A binder for this site on ribonuclease P protein component 2, from a Candidatus Bathyarchaeota archaeon, has to cover oily side chains while living with the charges around them. The surface combines helices, strands and loops, with aromatic rings set among arginines, lysine and acidic residues.

The target sequence is: MRDKVRRRYFALKIDSNEKISQKEFMDAVWETILRLYGEYGASKMGLTLINYDADKGLAIIRATHTEIDKFRAAIAFITGMAAKPAAVRIITVSGTLKALHKKIGIKTH

The starting design, a 63-residue minibinder, is: MREEEEFSEEELRERLRELIIAIGLFLTKLREIVYGRKIGNRGELNKIIRTFQRFFERFLARR

Predicted complex (target, then binder):
């Protein structure tokens, strides 16, 4: 097999009127994934939190390439975190962290 | 042809997963419209999403 396990990096925006901690965010993500896909499905996703900025409501999560649609769908179903109203939007997705940072850093100036 | 009971539960679960993914991808587009373009109502979108979740939980909880 020539292809290795590929990863995708998601830049995410957390929309909430309240500040959401890293733990609250990740708990909500995992809870939703487990609810939708079960333990087996969750184990296949390869999720790793790369970076979290609670002040800006920004997160970077890495997921296994074959699981990106499952992740996108799970994120869309989040309506709250730790009983706080919250939503998560996908800003962009990239195959490398370097490319992701370029997309996030490309702003009109 | 034999009875199709043998694959029905796992096949139904897989098809439900496909449906959940399809609906979730559609909701991603709606969130982009409501939150990104500021069109529509965030509260109404959340109600729709919770309705789907309640529906799916009935099937998932009965495994």
């Amino acid at each position: 097999m020539r292809d290795k396990v590929r990863r995708r990096y998601f830049a995410l925006k957390i929309d909430s009127n309240e500040k959401i901690s890293q733990k609250e965010f990740m708990d909500a993500v995992w809870e939703t994934i487990l609810r939708l896909y079960g333990e087996y499905g969750a184990s296949k996703m390869g999720l790793t939190l790369i970076n979290y900025d609670a002040d800006k409501g920004l997160a970077i999560i890495r997921a296994t390439h074959t699981e990106i649609d499952k992740f996108r769908a799970a994120i869309a179903f989040i309506t709250g975190m730790a009983a706080k109203p919250a939503a998560v939007r996908i800003i962009t997705v990239s195959g490398t962290l370097k490319a992701l940072h370029k997309k996030i850093g490309i702003k009109t100036h | 042809m034999r009875e199709e009971e043998e694959f029905s539960e796992e096949e139904l679960r897989e098809r439900l997963r496909e449906l959940i993914i399809a609906i979730g991808l559609f909701l991603t587009k709606l969130r982009e419209i409501v939150y990104g373009r500021k069109i529509g109502n965030r509260g109404e979108l959340n109600k729709i999403i919770r309705t789907f979740q309640r529906f799916f939980e009935r099937f998932l909880a009965r495994r």

The binder lays two helices against the site. Its I20, I23, L27, I49 and F56 gather around the target's F77, while its R31 and Q53 hydrogen-bond to target backbone. All structures and binding effects here are computed, and only experiments could confirm them. Each mutant is built on the running best, initially the starting design, and compared with it.

L60E, in the binder's second helix, is predicted to be harmful. Leucine only grazes the target's R35, and with glutamate the binder has no reliable modelled position. An acid near an arginine looks attractive, so that faint original contact does little to explain the setback.

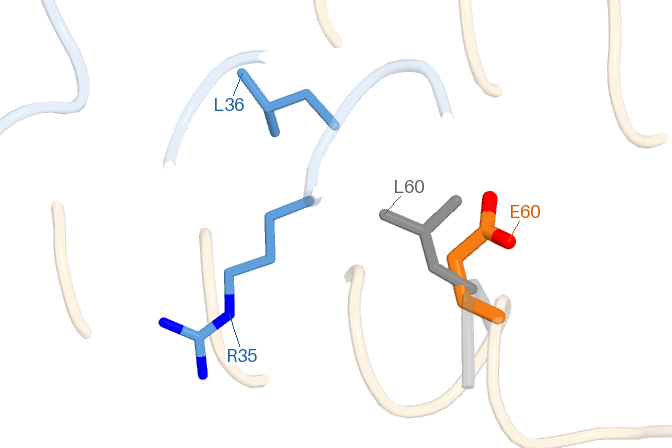
L60E beside the target's R35 and L36, with the old side chain in gray, the new one in orange and target residues in blue. Throughout, dashed lines are the polar contacts of just the one model drawn; the text goes by what most predictions agree on, which may be fewer bonds.

For R31Q, in the first helix, the predicted effect is harmful. Arginine rests on the target's A76 and hydrogen-bonds to the backbone of A76 and I78, whereas the mutant's placement is uncertain. Glutamine can donate hydrogen bonds too, but may lack the reach or positive charge that suits these carbonyls.

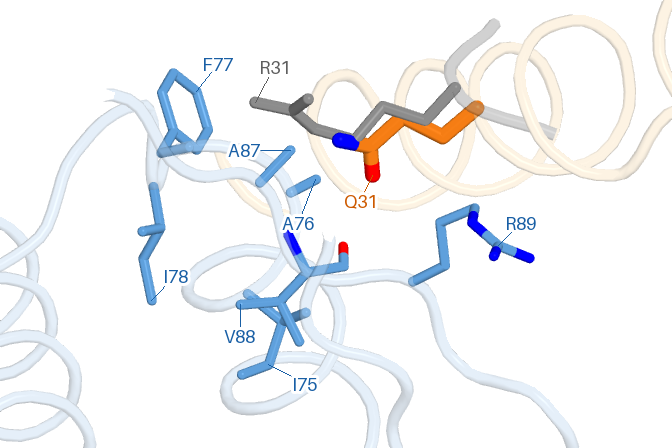
R31Q with the target's I75 to I78 and A87 to R89.

Combining L25F and I49A is predicted to be harmful. The binder's L25 lies against the target's D69 and R72, and its I49 against F77 and T79. No dependable complex emerges. The ring could crowd the first spot, or alanine could leave a gap at the second.

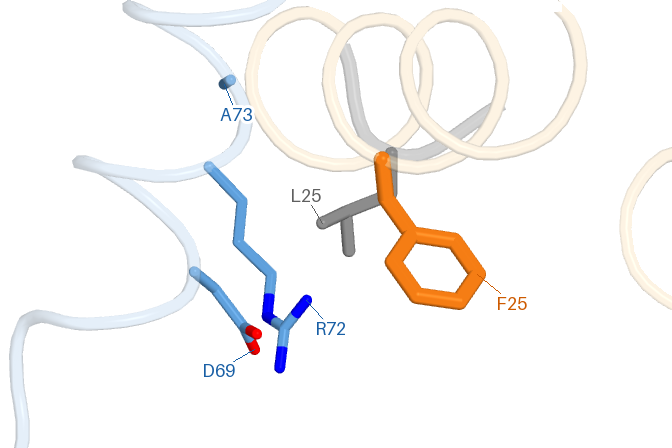
L25F near the target's D69, R72 and A73.

I23L, in the first helix, is predicted to be harmful. Isoleucine touches the target's F77, and its isomer leaves the binding arrangement unresolved. Since the two are similarly oily, shape is the likelier cause: leucine branches one carbon farther from the backbone.

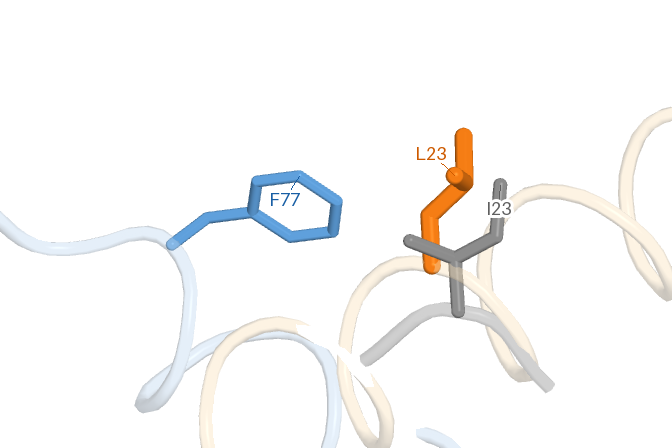
I23L next to the target's F77.

Together, G24F and L25Q are predicted to be harmful. The binder's G24 just brushes the target's A73, A76 and F77, and its L25 meets D69 and R72. The mutant cannot be placed with confidence. There may be no room for a ring at 24, though the polar replacement at 25 could also matter.

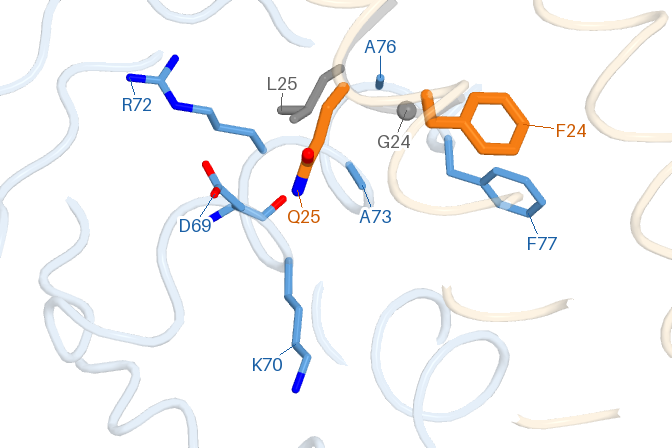
G24F and L25Q facing the target's D69, K70, R72, A73, A76 and F77.

The second-helix pair I49L and F56L is predicted to be harmful. Both original residues lean on the target's F77, and I49 also reaches T79. With leucines, the modelled fit becomes unreliable, suggesting that oiliness alone is not enough here. The starting design remains the running best.

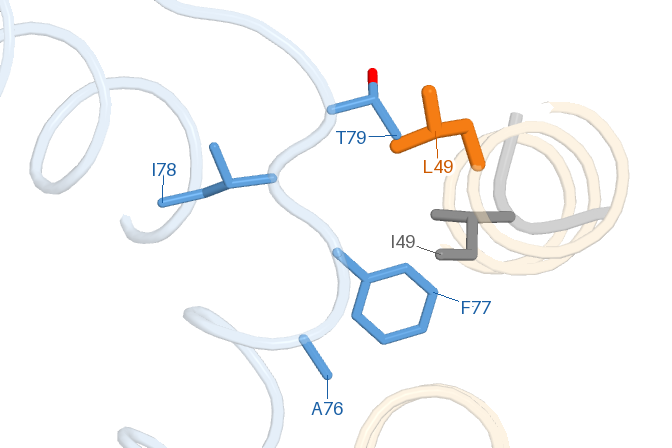
I49L, laid onto the earlier design's pose, with the target's A76, F77, I78 and T79.

R17I with T28E, both in the first helix, is predicted to be helpful. Binder position 17 trades contact with the target's Y37 for contact with K70, while the binder's I20 picks up Y37. Threonine 28 hardly reached the target's R72 and A76, but glutamate forms a salt bridge with R72.

Removing a positive charge near a lysine and adding a negative one near an arginine both make chemical sense, so neither swap gets sole credit. Although the binder's L25 loses its packing on D69, and its R50 on T79, this mutant becomes the running best.

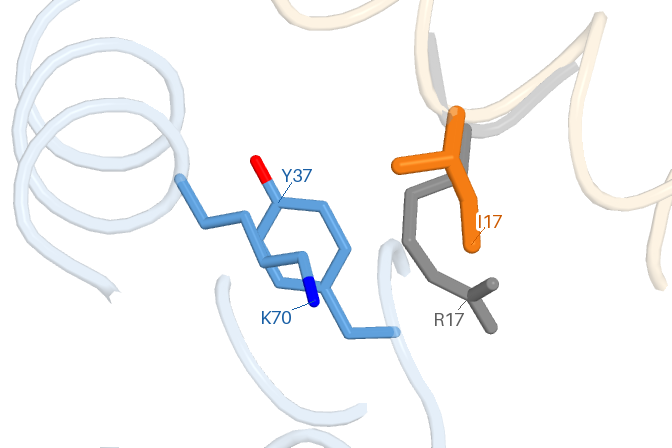
R17I with the target's Y37 and K70.

Q53R, in the second helix, is predicted to be helpful and is carried forward. Like glutamine, arginine lies against the target's F77 and hydrogen-bonds to its backbone. The longer side chain also reaches the target's T32, adding packing and a hydrogen bond. Those gains apparently outweigh having the target's positively charged R35 close by.

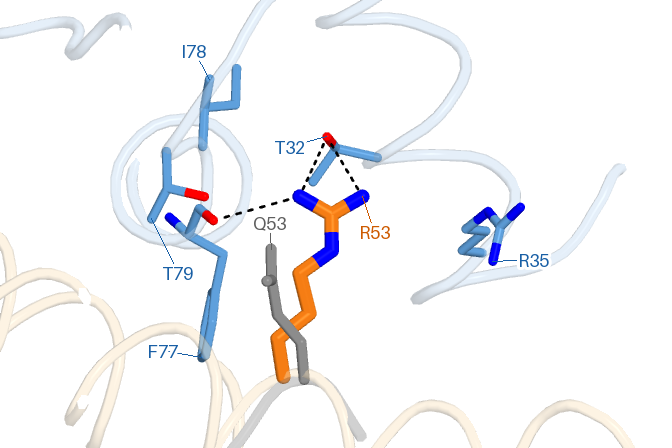
Q53R among the target's T32, R35, F77, I78 and T79.

The swap I20L is predicted to be helpful, and it joins the running best. At this stage isoleucine contacts the target's L36 and Y37. Leucine keeps both and extends to F77, which the binder's F52 now touches too. Branching farther out seems to fit this hydrophobic patch better.

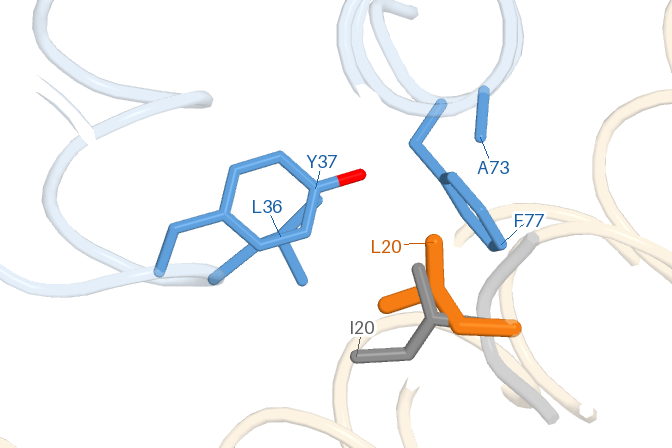
I20L with the target's L36, Y37, A73 and F77.

A mutant carrying Y35M and R62F is predicted to be harmful. Tyrosine, late in the first helix, covers the target's D15 and A87, while methionine meets D15 and R89. Binder position 62, in the tail, has no lasting contact either way. The binder's R31 also loses its packing on the target's A76, and its E32 loses a salt bridge to R89, so removing the ring may unsettle this edge.

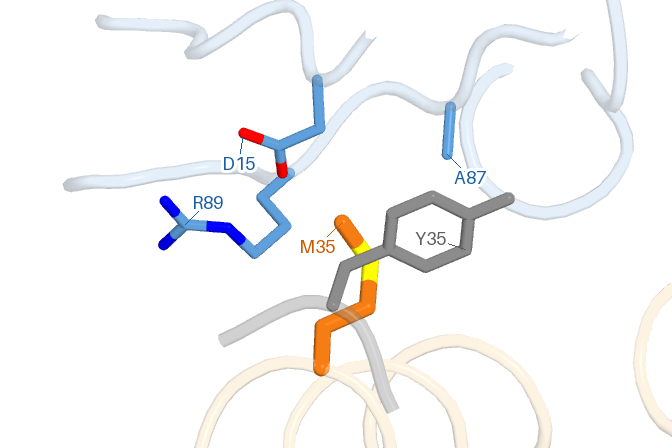
Y35M against the target's D15, A87 and R89.

Pairing L20I with R31T is predicted to be very harmful. The first swap undoes the leucine that spans the target's L36, Y37 and F77. The second removes the arginine that bonds to the backbone of A76 and I78 and rests on A76 and A87. No trustworthy arrangement remains, and threonine is probably too short to replace those bonds.

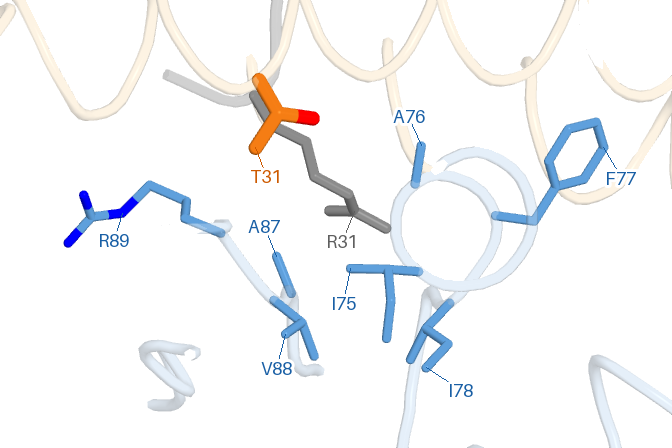
R31T with the target's I75 to I78 and A87 to R89.

G24I plus Y35A is predicted to be strongly harmful. Glycine sat close to the target's A73, A76 and F77, and tyrosine covered D15 and A87. Where the mutant would sit is unclear. Added bulk could push the first helix away while alanine strips contact from its end, but the effects cannot be separated.

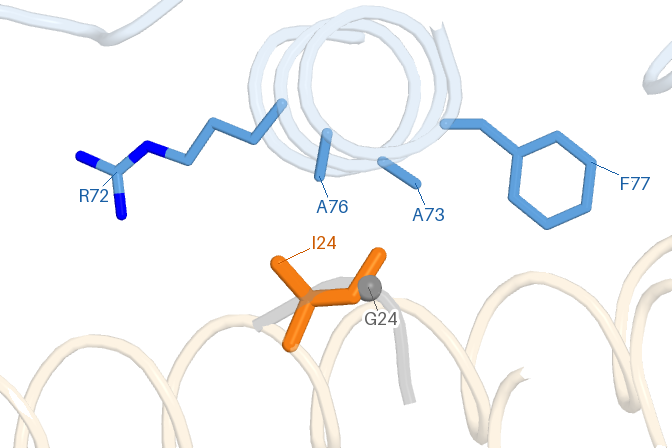
G24I facing the target's R72, A73, A76 and F77.

For L25Y with E28I, the predicted outcome is very harmful. The binder's L25 now only skims the target's R72, while its E28 forms a salt bridge with that arginine. The mutant finds no convincing placement. Isoleucine cannot pair with a charge, and tyrosine may be too large for the neighbouring spot.

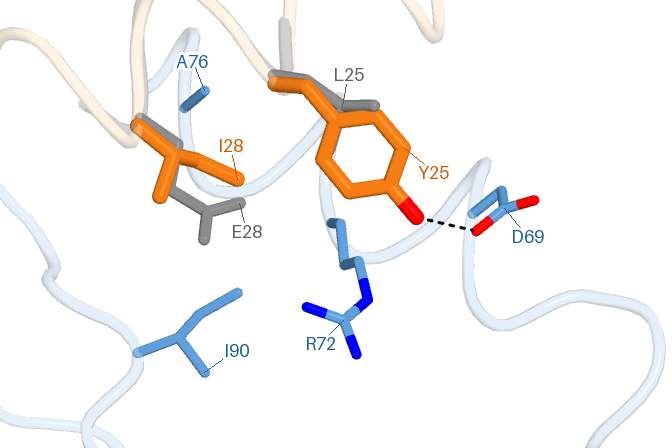
L25Y and E28I near the target's D69, R72, A76 and I90.

E32V and F52L together are predicted to be harmless, with no clear gain. Binder position 32 goes from a salt bridge with the target's R89 to a glancing touch, and position 52 largely withdraws from F77. Both contacts appear dispensable in this setting. The running best is unchanged.

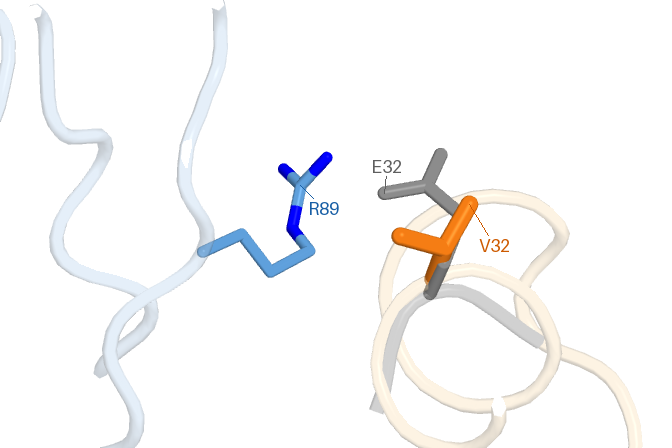
E32V beside the target's R89.

R31K with I49T is predicted to be helpful. Arginine bonded to the backbone of the target's A76 and I78, whereas lysine bonds to that of I75, A76 and V88 and lies along A76 and R89. Its compact charged tip may nest better among these carbonyls.

At binder position 49, threonine keeps isoleucine's contacts with the target's F77 and T79, perhaps because both branch next to the backbone. Either swap could supply the gain, and both enter the running best.

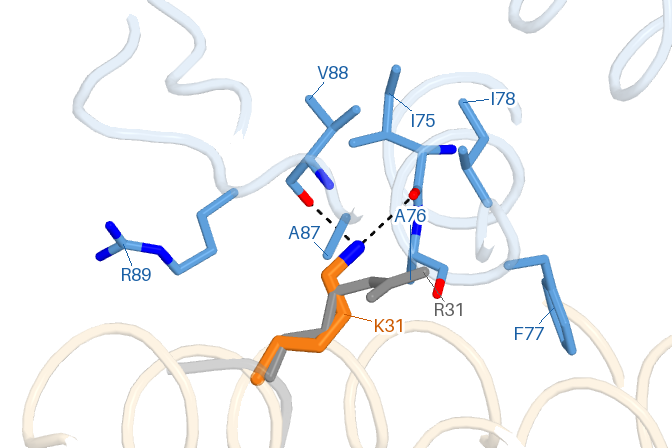
R31K amid the target's I75 to I78 and A87 to R89.

The charge reversals E9R and K29E are predicted to be harmless. Neither first-helix position holds a persistent contact with the target before or after, which likely explains the indifference. The binder's I21 slips off the target's K70 without evident cost, and the swaps are not kept.

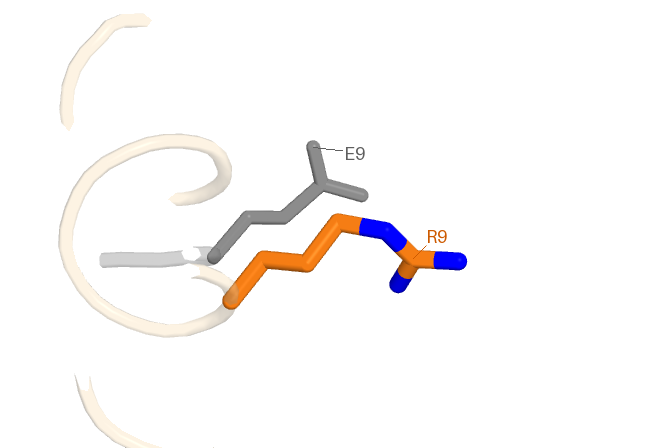
E9R, with no target residue close enough to be drawn.

I23T with I33E is predicted to be harmless, and the running best stays as it is. Isoleucine 23 by now scarcely reaches the target's F77, while threonine settles against it. Binder position 33 stays clear of the target. Threonine keeps the early branch that leucine lacked at 23, which may explain the tolerance, although the surrounding design has also changed.

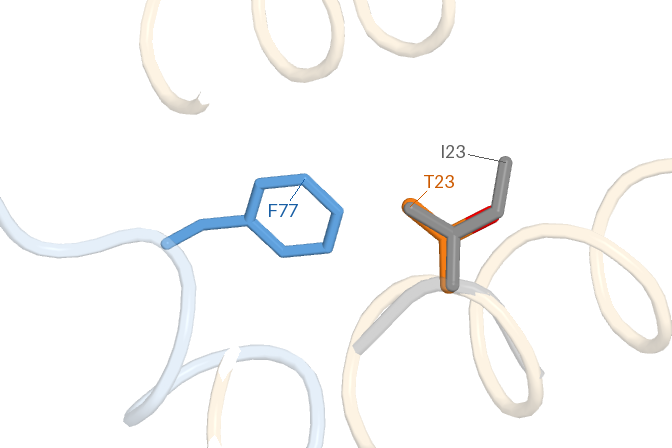
I23T next to the target's F77.

The best design overall carries R17I, I20L, T28E, R31K, I49T and Q53R. It is predicted to be far better than the start, with a confidently modelled interface.

Its sequence is: MREEEEFSEEELRERLIELLIAIGLFLEKLKEIVYGRKIGNRGELNKITRTFRRFFERFLARR

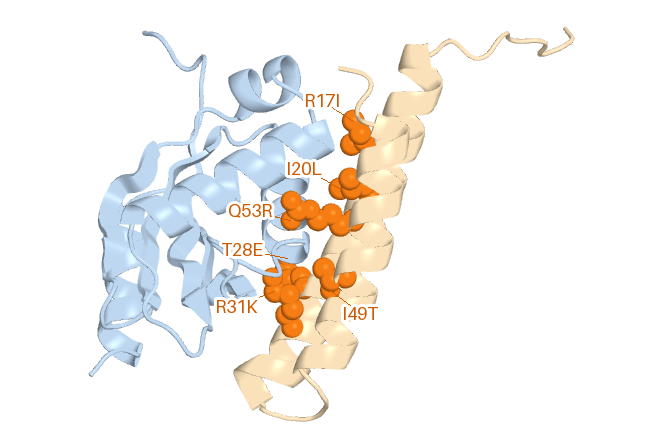
The final complex, with the target in pale blue, the binder in pale orange and side chains that differ from the start as orange spheres.

The predictions favor a closely fitted collar around the target's F77, supplied by the binder's L20, L27, T49, R53 and F56. Leucine is preferred to isoleucine at binder position 20, while 23 and 49 seem to suit side chains that branch next to the backbone, whether isoleucine or threonine.

Around that core, they favor long, positive hydrogen-bond donors: lysine at binder position 31 for the target's backbone carbonyls, and arginine at 53 to bridge the target's T32 and F77. The favored design also puts isoleucine 17 against the target's K70, glutamate 28 against R72 and tyrosine 35 over D15 and A87.

The swaps to avoid are shorter, neutral residues at binder position 31, leucine at 23 and glutamate at 60. Bulk at 24 and replacements for L25 or Y35 also look risky, though that evidence comes only from paired swaps.